Researcher: The target is a glutaredoxin from Oxalobacteraceae: MKIDLFYARGCDKCAASRESLKVAAERVAPDLEWRELDVLENMDYAVDLGVLTLPAMAIDGVLAFPALPSVKQLVDAITRKCNTVARS

The starting design is a 90-residue minibinder: SSEKRAERAKKRLSEIEKEYREIAQRLKGLPNGKRKLGWGDAVLENARGEIYSLIDKILNDPKVDKEKDFKKIEEVLERMKEDGEKLLNN

Predicted complex (target, then binder):
């Protein structure tokens, strides 16, 4: 599982939320790959995913949260994807 | 004085904000311009908030290292110029 967090530099609010989300995600899915992507260094990828506002989060190359989720929302989304993979 | 330096920093910020309005006009004519406008707004808002927060600390908090915080303001202003170029150069 890959999580891509798109951001613009200097977002103080993002910094605290990003750490909480990262810790919670890694607890639920210890093998996940966590990436934090400066949108201006990854513009083609951000366009392909449909990133409009920042910050935004993609899971496995699909824009899952056009705005930053709560910890609960992220954990629920990871759990659903892990359960789907386990059943297939 | 710290007040004079802070006013000069605000003036430089205002000049760069004016450049971002010009960037915004150019982005309207480009592919994916609406997305890039939103990304540019985020860059501008982050930098503006950061600079004003630093100025507030410099003028009102006697514990702050004023020279360090003025240096940080300069770094944020330079970052704004770099990010503006990235928005136009795709």
């Amino acid at each position: 599982m890959k999580i891509d967090l798109f951001y613009a530099r200097g977002c103080d609010k993002c910094a605290a939320s990003r750490e909480s989300l990262k810790v919670a995600a890694e607890r639920v899915a210890p093998d996940l790959e966590w990436r934090e992507l400066d949108v201006l260094e990854n513009m083609d990828y951000a366009v392909d995913l449909g990133v409009l506002t920042l910050p935004a989060m993609a899971i496995d190359g699909v824009l899952a949260f056009p705005a930053l989720p709560s910890v609960k929302q992220l954990v629920d989304a990871i759990t659903r994807k892990c359960n789907t993979v386990a059943r297939s | 004085s710290s007040e004079k330096r802070a006013e000069r920093a605000k003036k430089r910020l205002s000049e760069i904000e004016k450049e971002y309005r010009e960037i915004a006009q150019r982005l309207k004519g480009l592919p994916n311009g609406k997305r890039k406008l939103g990304w540019g707004d985020a860059v501008l808002e982050n930098a503006r908030g950061e600079i004003y927060s630093l100025i507030d600390k410099i003028l009102n908090d006697p514990k702050v290292d004023k020279e360090k915080d003025f240096k940080k303001i300069e770094e944020v202003l330079e970052r704004m110029k770099e990010d503006g170029e990235k928005l136009l150069n795709n």

Where do they meet?

Modeller: One side of the target's site is polar, running from Ala8 through Arg9, Gly10, Cys11 and Asp12 to Lys13. The other is hydrophobic, with Val39, Leu40, Met43, Ala46, Val47, Val51, Leu52 and Leu54. The binder faces it with its second and third helices. All structures and binding effects here come from computation, not measurement.

Researcher: Call the best design so far the template. I'm thinking about N32D for the binder, whose loop residue Asn32 rests on target Val47. Worth it?

Modeller: Probably, yes. A gain in binding is predicted, so this becomes the template. Asp32 only grazes Val47, but binder Arg35 now reaches target Leu52, and binder Trp39 moves its hydrogen bond from the backbone of Leu52 to that of Val51. The benefit may come from that resettling.

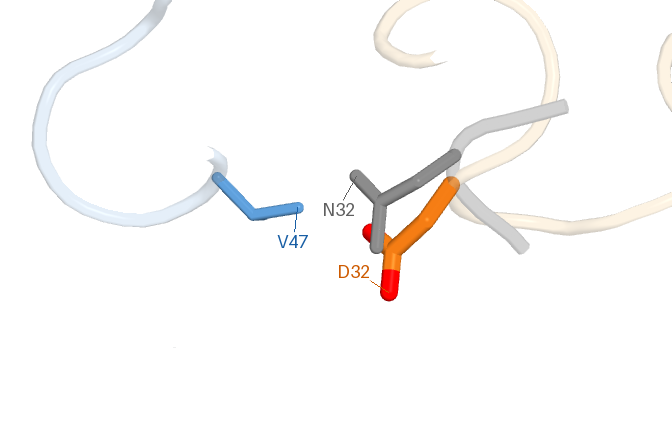
N32D beside target Val47, with the old side chain gray, the new one orange and target residues blue. These views use one predicted model apiece and draw its polar contacts as dashes; the text goes by what most predictions agree on, which may be fewer bonds.

Researcher: Gly40, in the binder's second helix, has no steady target contact. Rate G40I as positive, negative, or null for affinity.

Modeller: Positive, most likely, and it is kept. Ile40 makes no lasting contact either, though binder Glu50 now touches target Gly10. Glycine is a poor helix former, so replacing it may steady the helix.

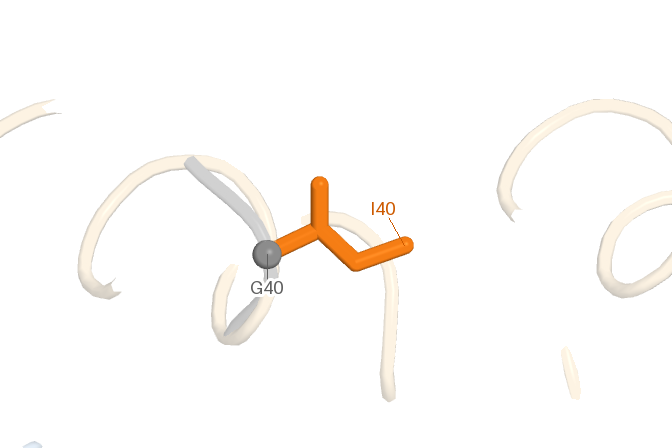
G40I, with no target residue near enough to draw.

Researcher: How would binding shift with D32N/G49D/L77F? Asp32 lies by target Val47, while Gly49 and Leu77 are out of contact.

Modeller: It would probably strengthen, and all three enter the template. Asn32 rests on Val47, Asp49 forms a salt bridge with target Lys13, and Phe77 stays off the target. Binder Glu50 leaves target Gly10. This mutant alone can't show which mutation matters.

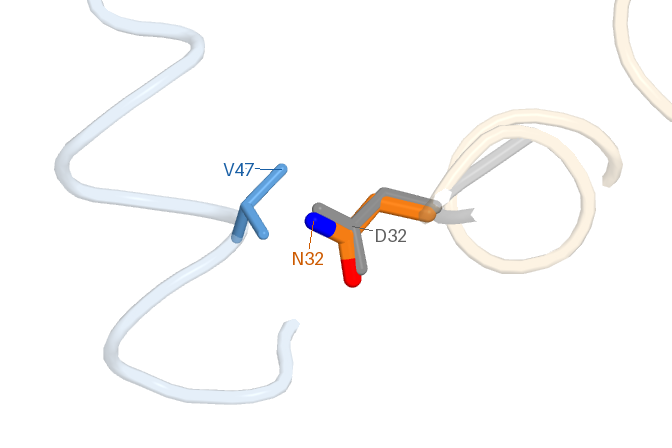
D32N beside target Val47.

Researcher: Is E15S worth making? Glu15, in the binder's first helix, doesn't engage the target.

Modeller: Not for binding; no change is expected. Serine doesn't engage it either, and the template stays.

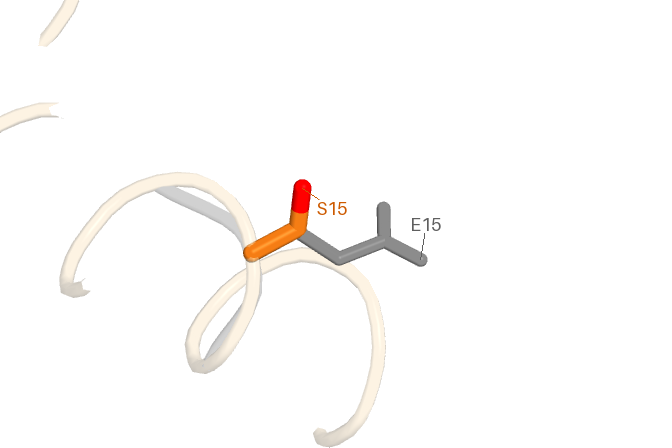
E15S, with no target residue close enough to show.

Researcher: Rate R35Q/N46Q/E82Q. Arg35 lies against target Val47 and Leu52. Asn46 hydrogen-bonds to the backbone of target Ala8 and Arg9 and touches Gly10 and Cys11. Glu82 forms a salt bridge with Arg9.

Modeller: Strongly negative, most likely. Gln35 keeps only Leu52. Gln46 touches Ala8 and Cys11 but loses the backbone hydrogen bonds, perhaps because its amide sits a carbon farther out. Gln82 hydrogen-bonds to Arg9 without the charge pairing. Any of these losses could contribute.

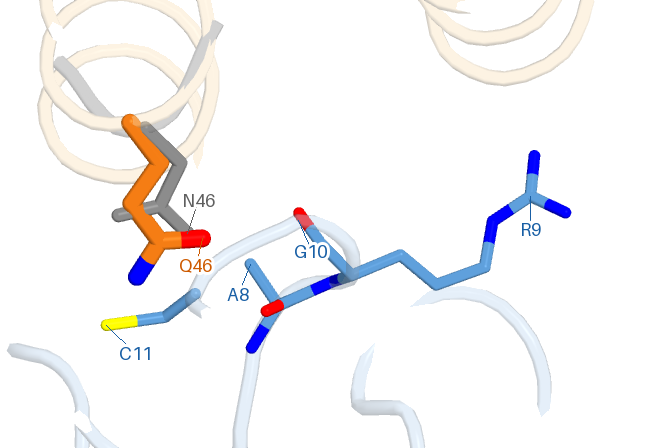
N46Q with target Ala8, Arg9, Gly10 and Cys11.

Researcher: Binder Ala42 sits against target Leu54. What would A42R do to binding?

Modeller: It would likely weaken. Arg42 keeps Leu54, hydrogen-bonds to its backbone and reaches target Ala8. But binder Trp39 loses target Val47, and binder Asn46 loses target Cys11. The long side chain seems to gain its contacts at its neighbours' expense.

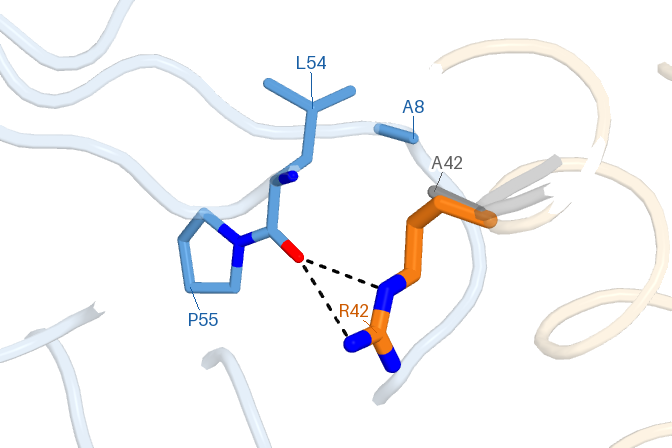
A42R with target Ala8, Leu54 and Pro55.

Researcher: What about D83L/K86R? Asp83 pairs with target Arg9, Lys86 pairs with target Glu41 while lying near Arg9, and both touch target Leu40. Worth it?

Modeller: Probably not; binding is predicted to fall sharply. The mutant has no reliable placement on the target, so its contacts can't be read. Leucine removes a negative charge beside Arg9 while position 86 stays positive, a plausible but unproven cause.

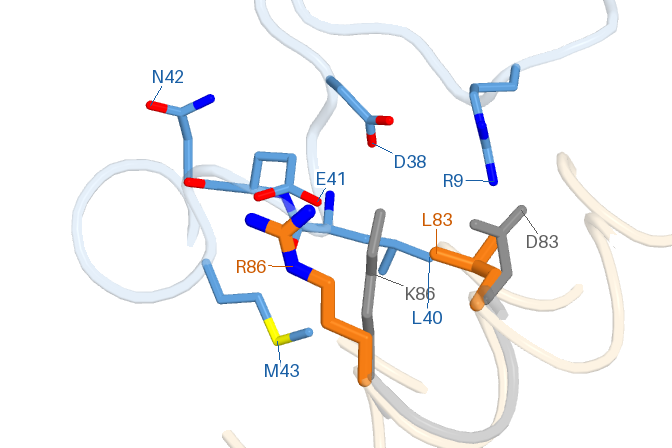
D83L/K86R laid onto the template's pose, near target Arg9, Leu40 and Glu41.

Researcher: Rate E50K/E82R/D83N. Glu50 is near the like-charged target Asp12. Glu82 and Asp83 both pair with target Arg9, and Asp83 also touches Leu40.

Modeller: Very negative, most likely, and the binder shifts position. Lys50 brushes target Glu41, Arg82 holds nothing steadily, and Asn83 moves to target Met43. Binder Gly38 and Trp39 gain contacts around target Leu52, but Asn46 loses Ala8, Gly10 and Cys11. Removing the acids facing Arg9 may release that side of the site.

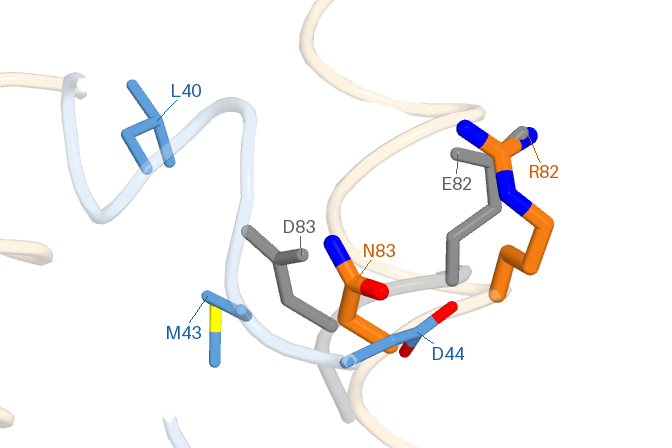
E82R and D83N, with the old binder laid onto the new pose, near target Leu40, Met43 and Asp44.

Researcher: How would binding respond to V43F/N46Y/E82W? Val43 skims target Ala8 and Leu40, Asn46 grips the loop from Ala8 to Cys11, and Glu82 pairs with Arg9.

Modeller: It would likely weaken a great deal, and no trustworthy bound arrangement emerges. The large rings may crowd the interface, and they can't reproduce the short amide's geometry or the acid's charge.

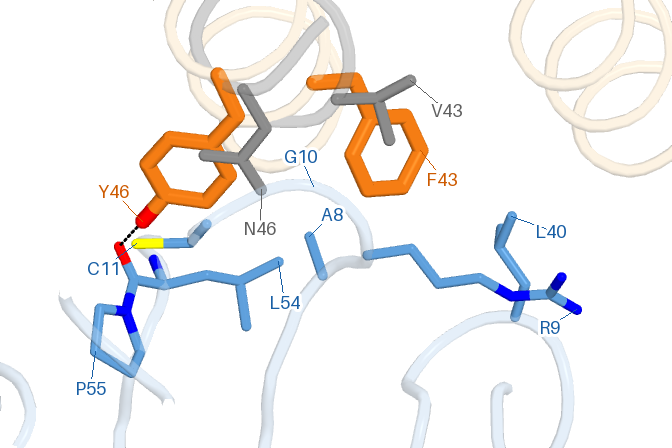
V43F and N46Y near target Ala8 to Cys11, Leu40 and Leu54.

Researcher: Is E82W worth it alone, in place of that glutamate paired with target Arg9?

Modeller: Probably not; a drop in binding is predicted, though smaller than for the triple mutant. Trp82 finds no steady partner, and binder Lys86 slips off target Leu40. The salt bridge appears to matter, and the triple's other mutations probably added harm.

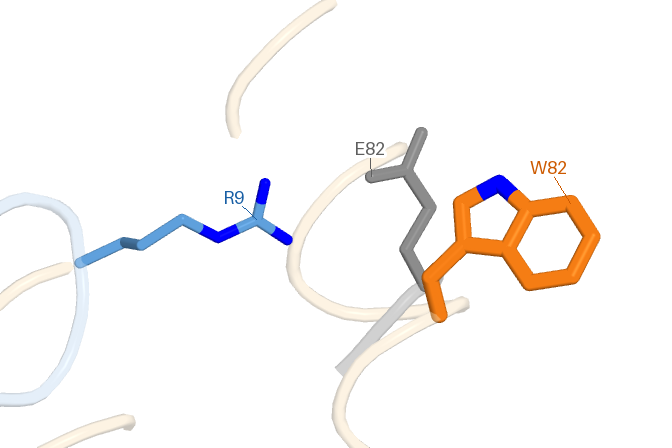
E82W beside target Arg9.

Researcher: Binder Arg79 lies against target Arg9, positive beside positive. Rate R79W.

Modeller: Most likely negative, by a wide margin. Trp79 touches Arg9 and Gly10, and the like-charge pairing is gone, so the contacts don't explain it. Arginines can stack, and Arg79 might help organize the binder's nearby acids, but that is conjecture.

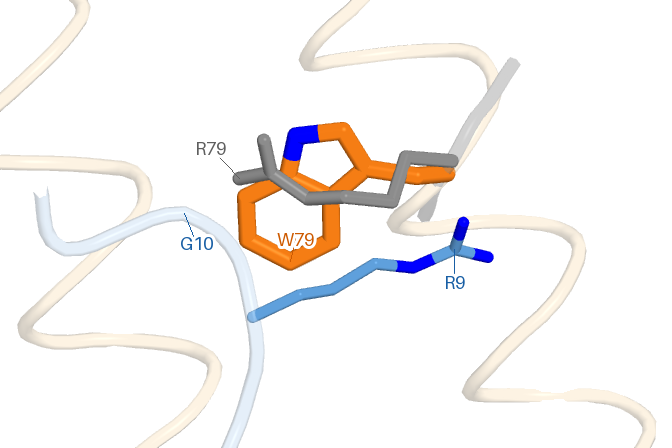
R79W with target Arg9 and Gly10.

Researcher: How would binding shift with R35M, where the arginine leans on target Val47 and Leu52?

Modeller: It would probably not shift, so Arg35 stays. Met35 keeps both contacts and adds target Gly50. This hydrophobic patch seems to use the side chain's long nonpolar stretch rather than its charge.

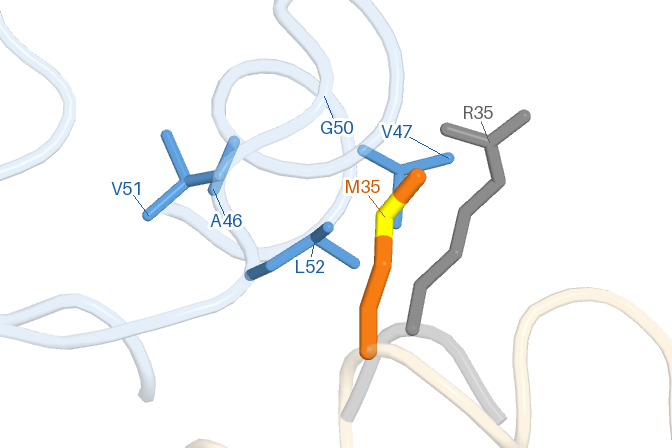
R35M with target Val47, Gly50 and Leu52.

Researcher: I'm considering R35F/W39L/N90V. Arg35 meets target Val47 and Leu52, and Asn90 meets Met43. Trp39 nestles among target Val39, Met43, Ala46, Val47 and Leu54, hydrogen-bonding to the Val51 backbone. Worth it?

Modeller: Probably not; a steep fall in binding is predicted, with no dependable docking. Leucine has neither tryptophan's broad surface nor its ring NH, making W39L the natural suspect, although it isn't isolated here.

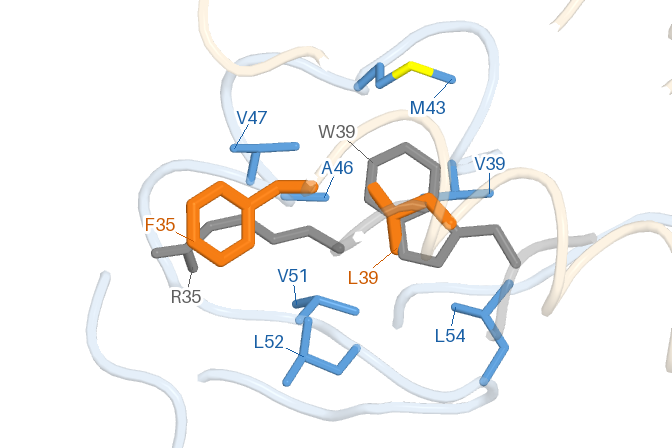
R35F and W39L among target Val39, Met43, Val47, Val51, Leu52 and Leu54.

Researcher: Rate E15S/G84A. Neither Glu15 nor the third helix's Gly84 holds a target contact.

Modeller: Null, most likely, and neither is adopted. Both new residues stay off the target. Alanine suits a helix better than glycine, but no benefit shows here.

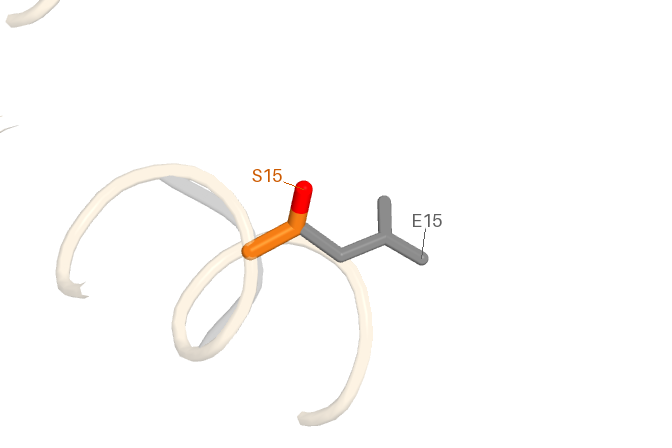
E15S, with no target residue within drawing range.

Researcher: What happens to binding with A42L/E50V/D83A? Ala42 touches target Leu54, Glu50 is near Asp12, and Asp83 meets Arg9 and Leu40.

Modeller: It would likely weaken greatly, with the binder displaced. Leu42 spreads along target Val51 to Leu54, Val50 touches Gly10, and Ala83 only brushes Leu40. Binder Trp39 switches its hydrogen bond from target Val51 to Val39. The added hydrophobic contact apparently can't offset the altered seating and the lost Arg9 salt bridge.

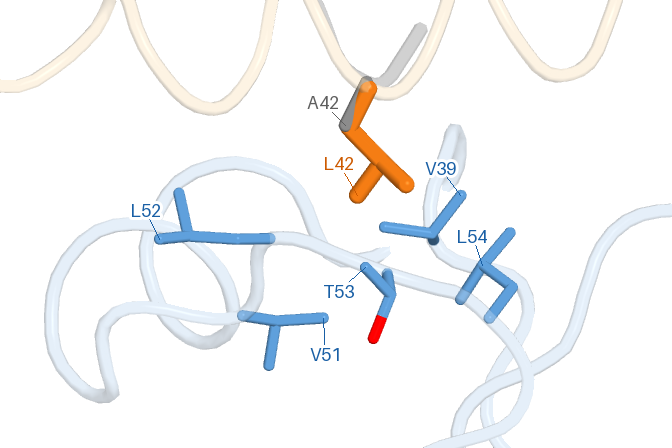
A42L, with the old binder laid onto the new pose, near target Val39 and Val51 to Leu54.

Researcher: Would A42D be worthwhile, replacing the alanine against target Leu54?

Modeller: Probably not; binding is predicted to drop heavily. Asp42 touches Leu54 and hydrogen-bonds to its backbone, yet binder Trp39 loses target Val47, as it does with Arg42. This spot seems to suit a small, uncharged residue, and one hydrogen bond may not repay burying a charge.

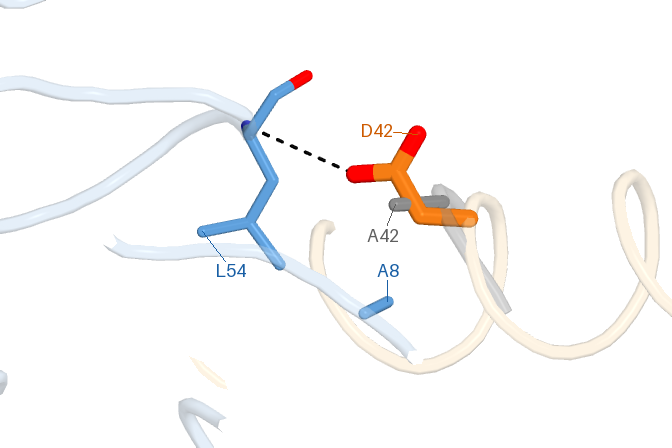
A42D with target Ala8 and Leu54.

Researcher: Rate N32L/D83Q. Asn32 rests on target Val47, and Asp83 pairs with Arg9 while touching Leu40.

Modeller: Strongly negative, most likely. Leu32 leaves the target, binder Arg35 loses target Leu52, and Gln83 keeps Leu40 without the salt bridge. Every mutant lacking Asp83 has fared badly in the predictions, which implicates that acid, though it is never changed alone.

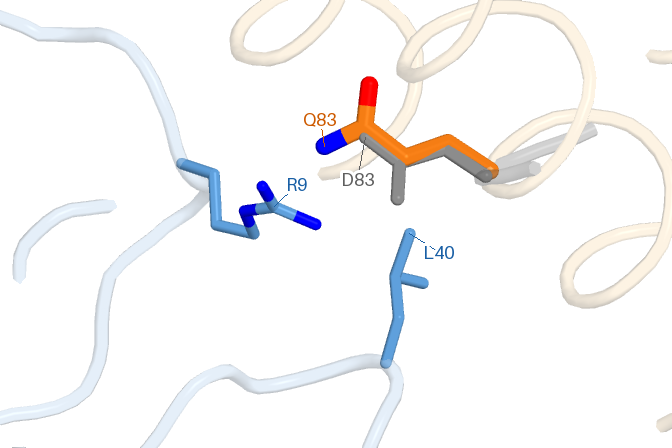
D83Q with target Arg9 and Leu40.

Researcher: How would binding change with G84A/L87I? Gly84 is out of contact, and Leu87 lies against target Leu40.

Modeller: It would probably strengthen, so both join the template. Ala84 stays off the target and Ile87 keeps Leu40. Binder Lys86 no longer sits close to target Arg9, which may ease repulsion, although Arg35 loses target Leu52 and Trp39 loses Val47. Since G84A showed no benefit alongside E15S, the gain likely involves L87I, alone or with Ala84.

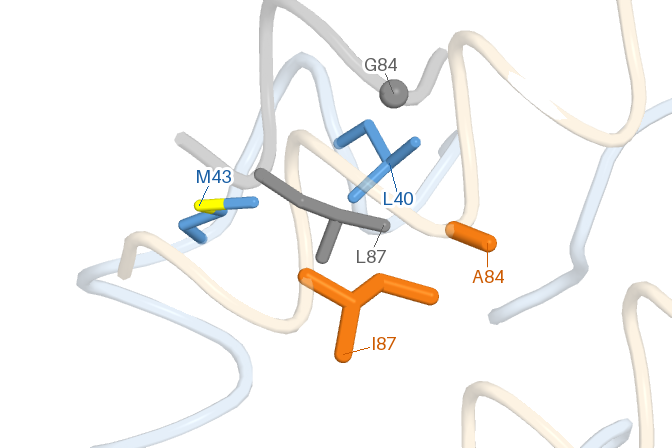
G84A/L87I near target Leu40 and Met43.

Researcher: Binder Asp49 forms a salt bridge with target Lys13. Is D49G worth it?

Modeller: Not for binding; no change is expected, and Asp49 stays. Glycine loses the bridge at no clear cost, perhaps because water competes for it. That suggests the earlier D32N/G49D/L77F gain owes little to this pairing.

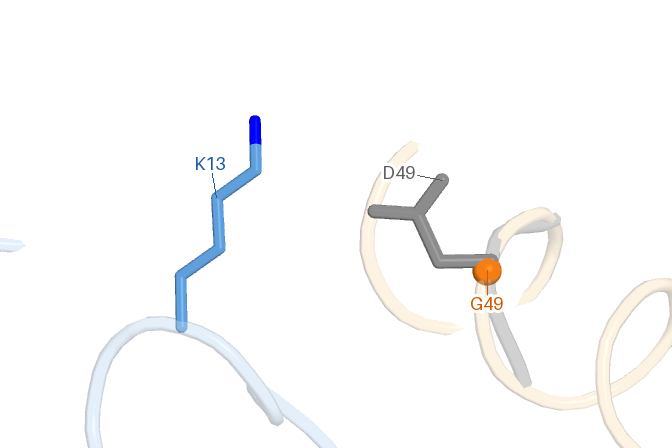
D49G beside target Lys13.

Researcher: Which design comes out best overall?

Modeller: The one carrying G40I/G49D/L77F/G84A/L87I, with Asn32 restored: SSEKRAERAKKRLSEIEKEYREIAQRLKGLPNGKRKLGWIDAVLENARDEIYSLIDKILNDPKVDKEKDFKKIEEVFERMKEDAEKILNN

It is predicted to bind far better than the start, with a confidently modelled interface.

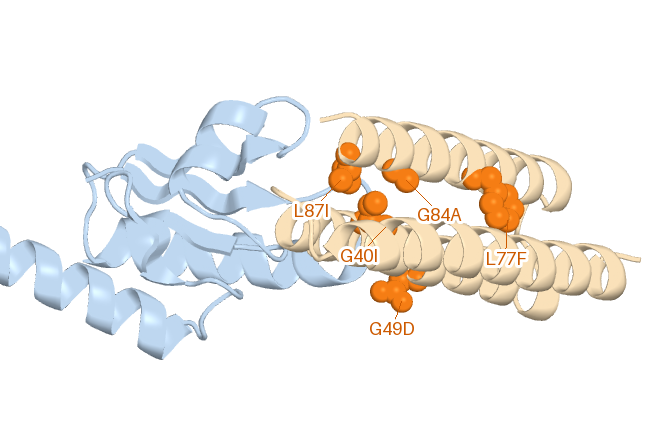
The final complex, target pale blue and binder pale orange, with side chains that differ from the start as orange spheres.

Researcher: So what does this target want from a binder?

Modeller: On the hydrophobic side, the predictions favor a tryptophan at binder position 39, covering target Val39, Leu40, Met43, Ala46 and Leu54 and hydrogen-bonding to the Val51 backbone. Around it, they favor a small alanine at 42 against target Leu54, a long arginine or methionine at 35 over Val47, and isoleucine at 87 against Leu40.

On the polar side, they favor the short amide of binder Asn46 against the target's loop backbone, with Glu82, Asp83 and Arg79 around target Arg9. The salt bridge to Lys13 looks optional. Support for Trp39, Asn46, Asp83 and Ile87 comes only from combined mutations. Away from direct contact, isoleucine is preferred to glycine at binder position 40.

The predictions argue against removing the acids facing Arg9, putting bulk or charge at 42, or placing tryptophan at 79 or 82. Extra contacts tend not to help when they unsettle the existing ones.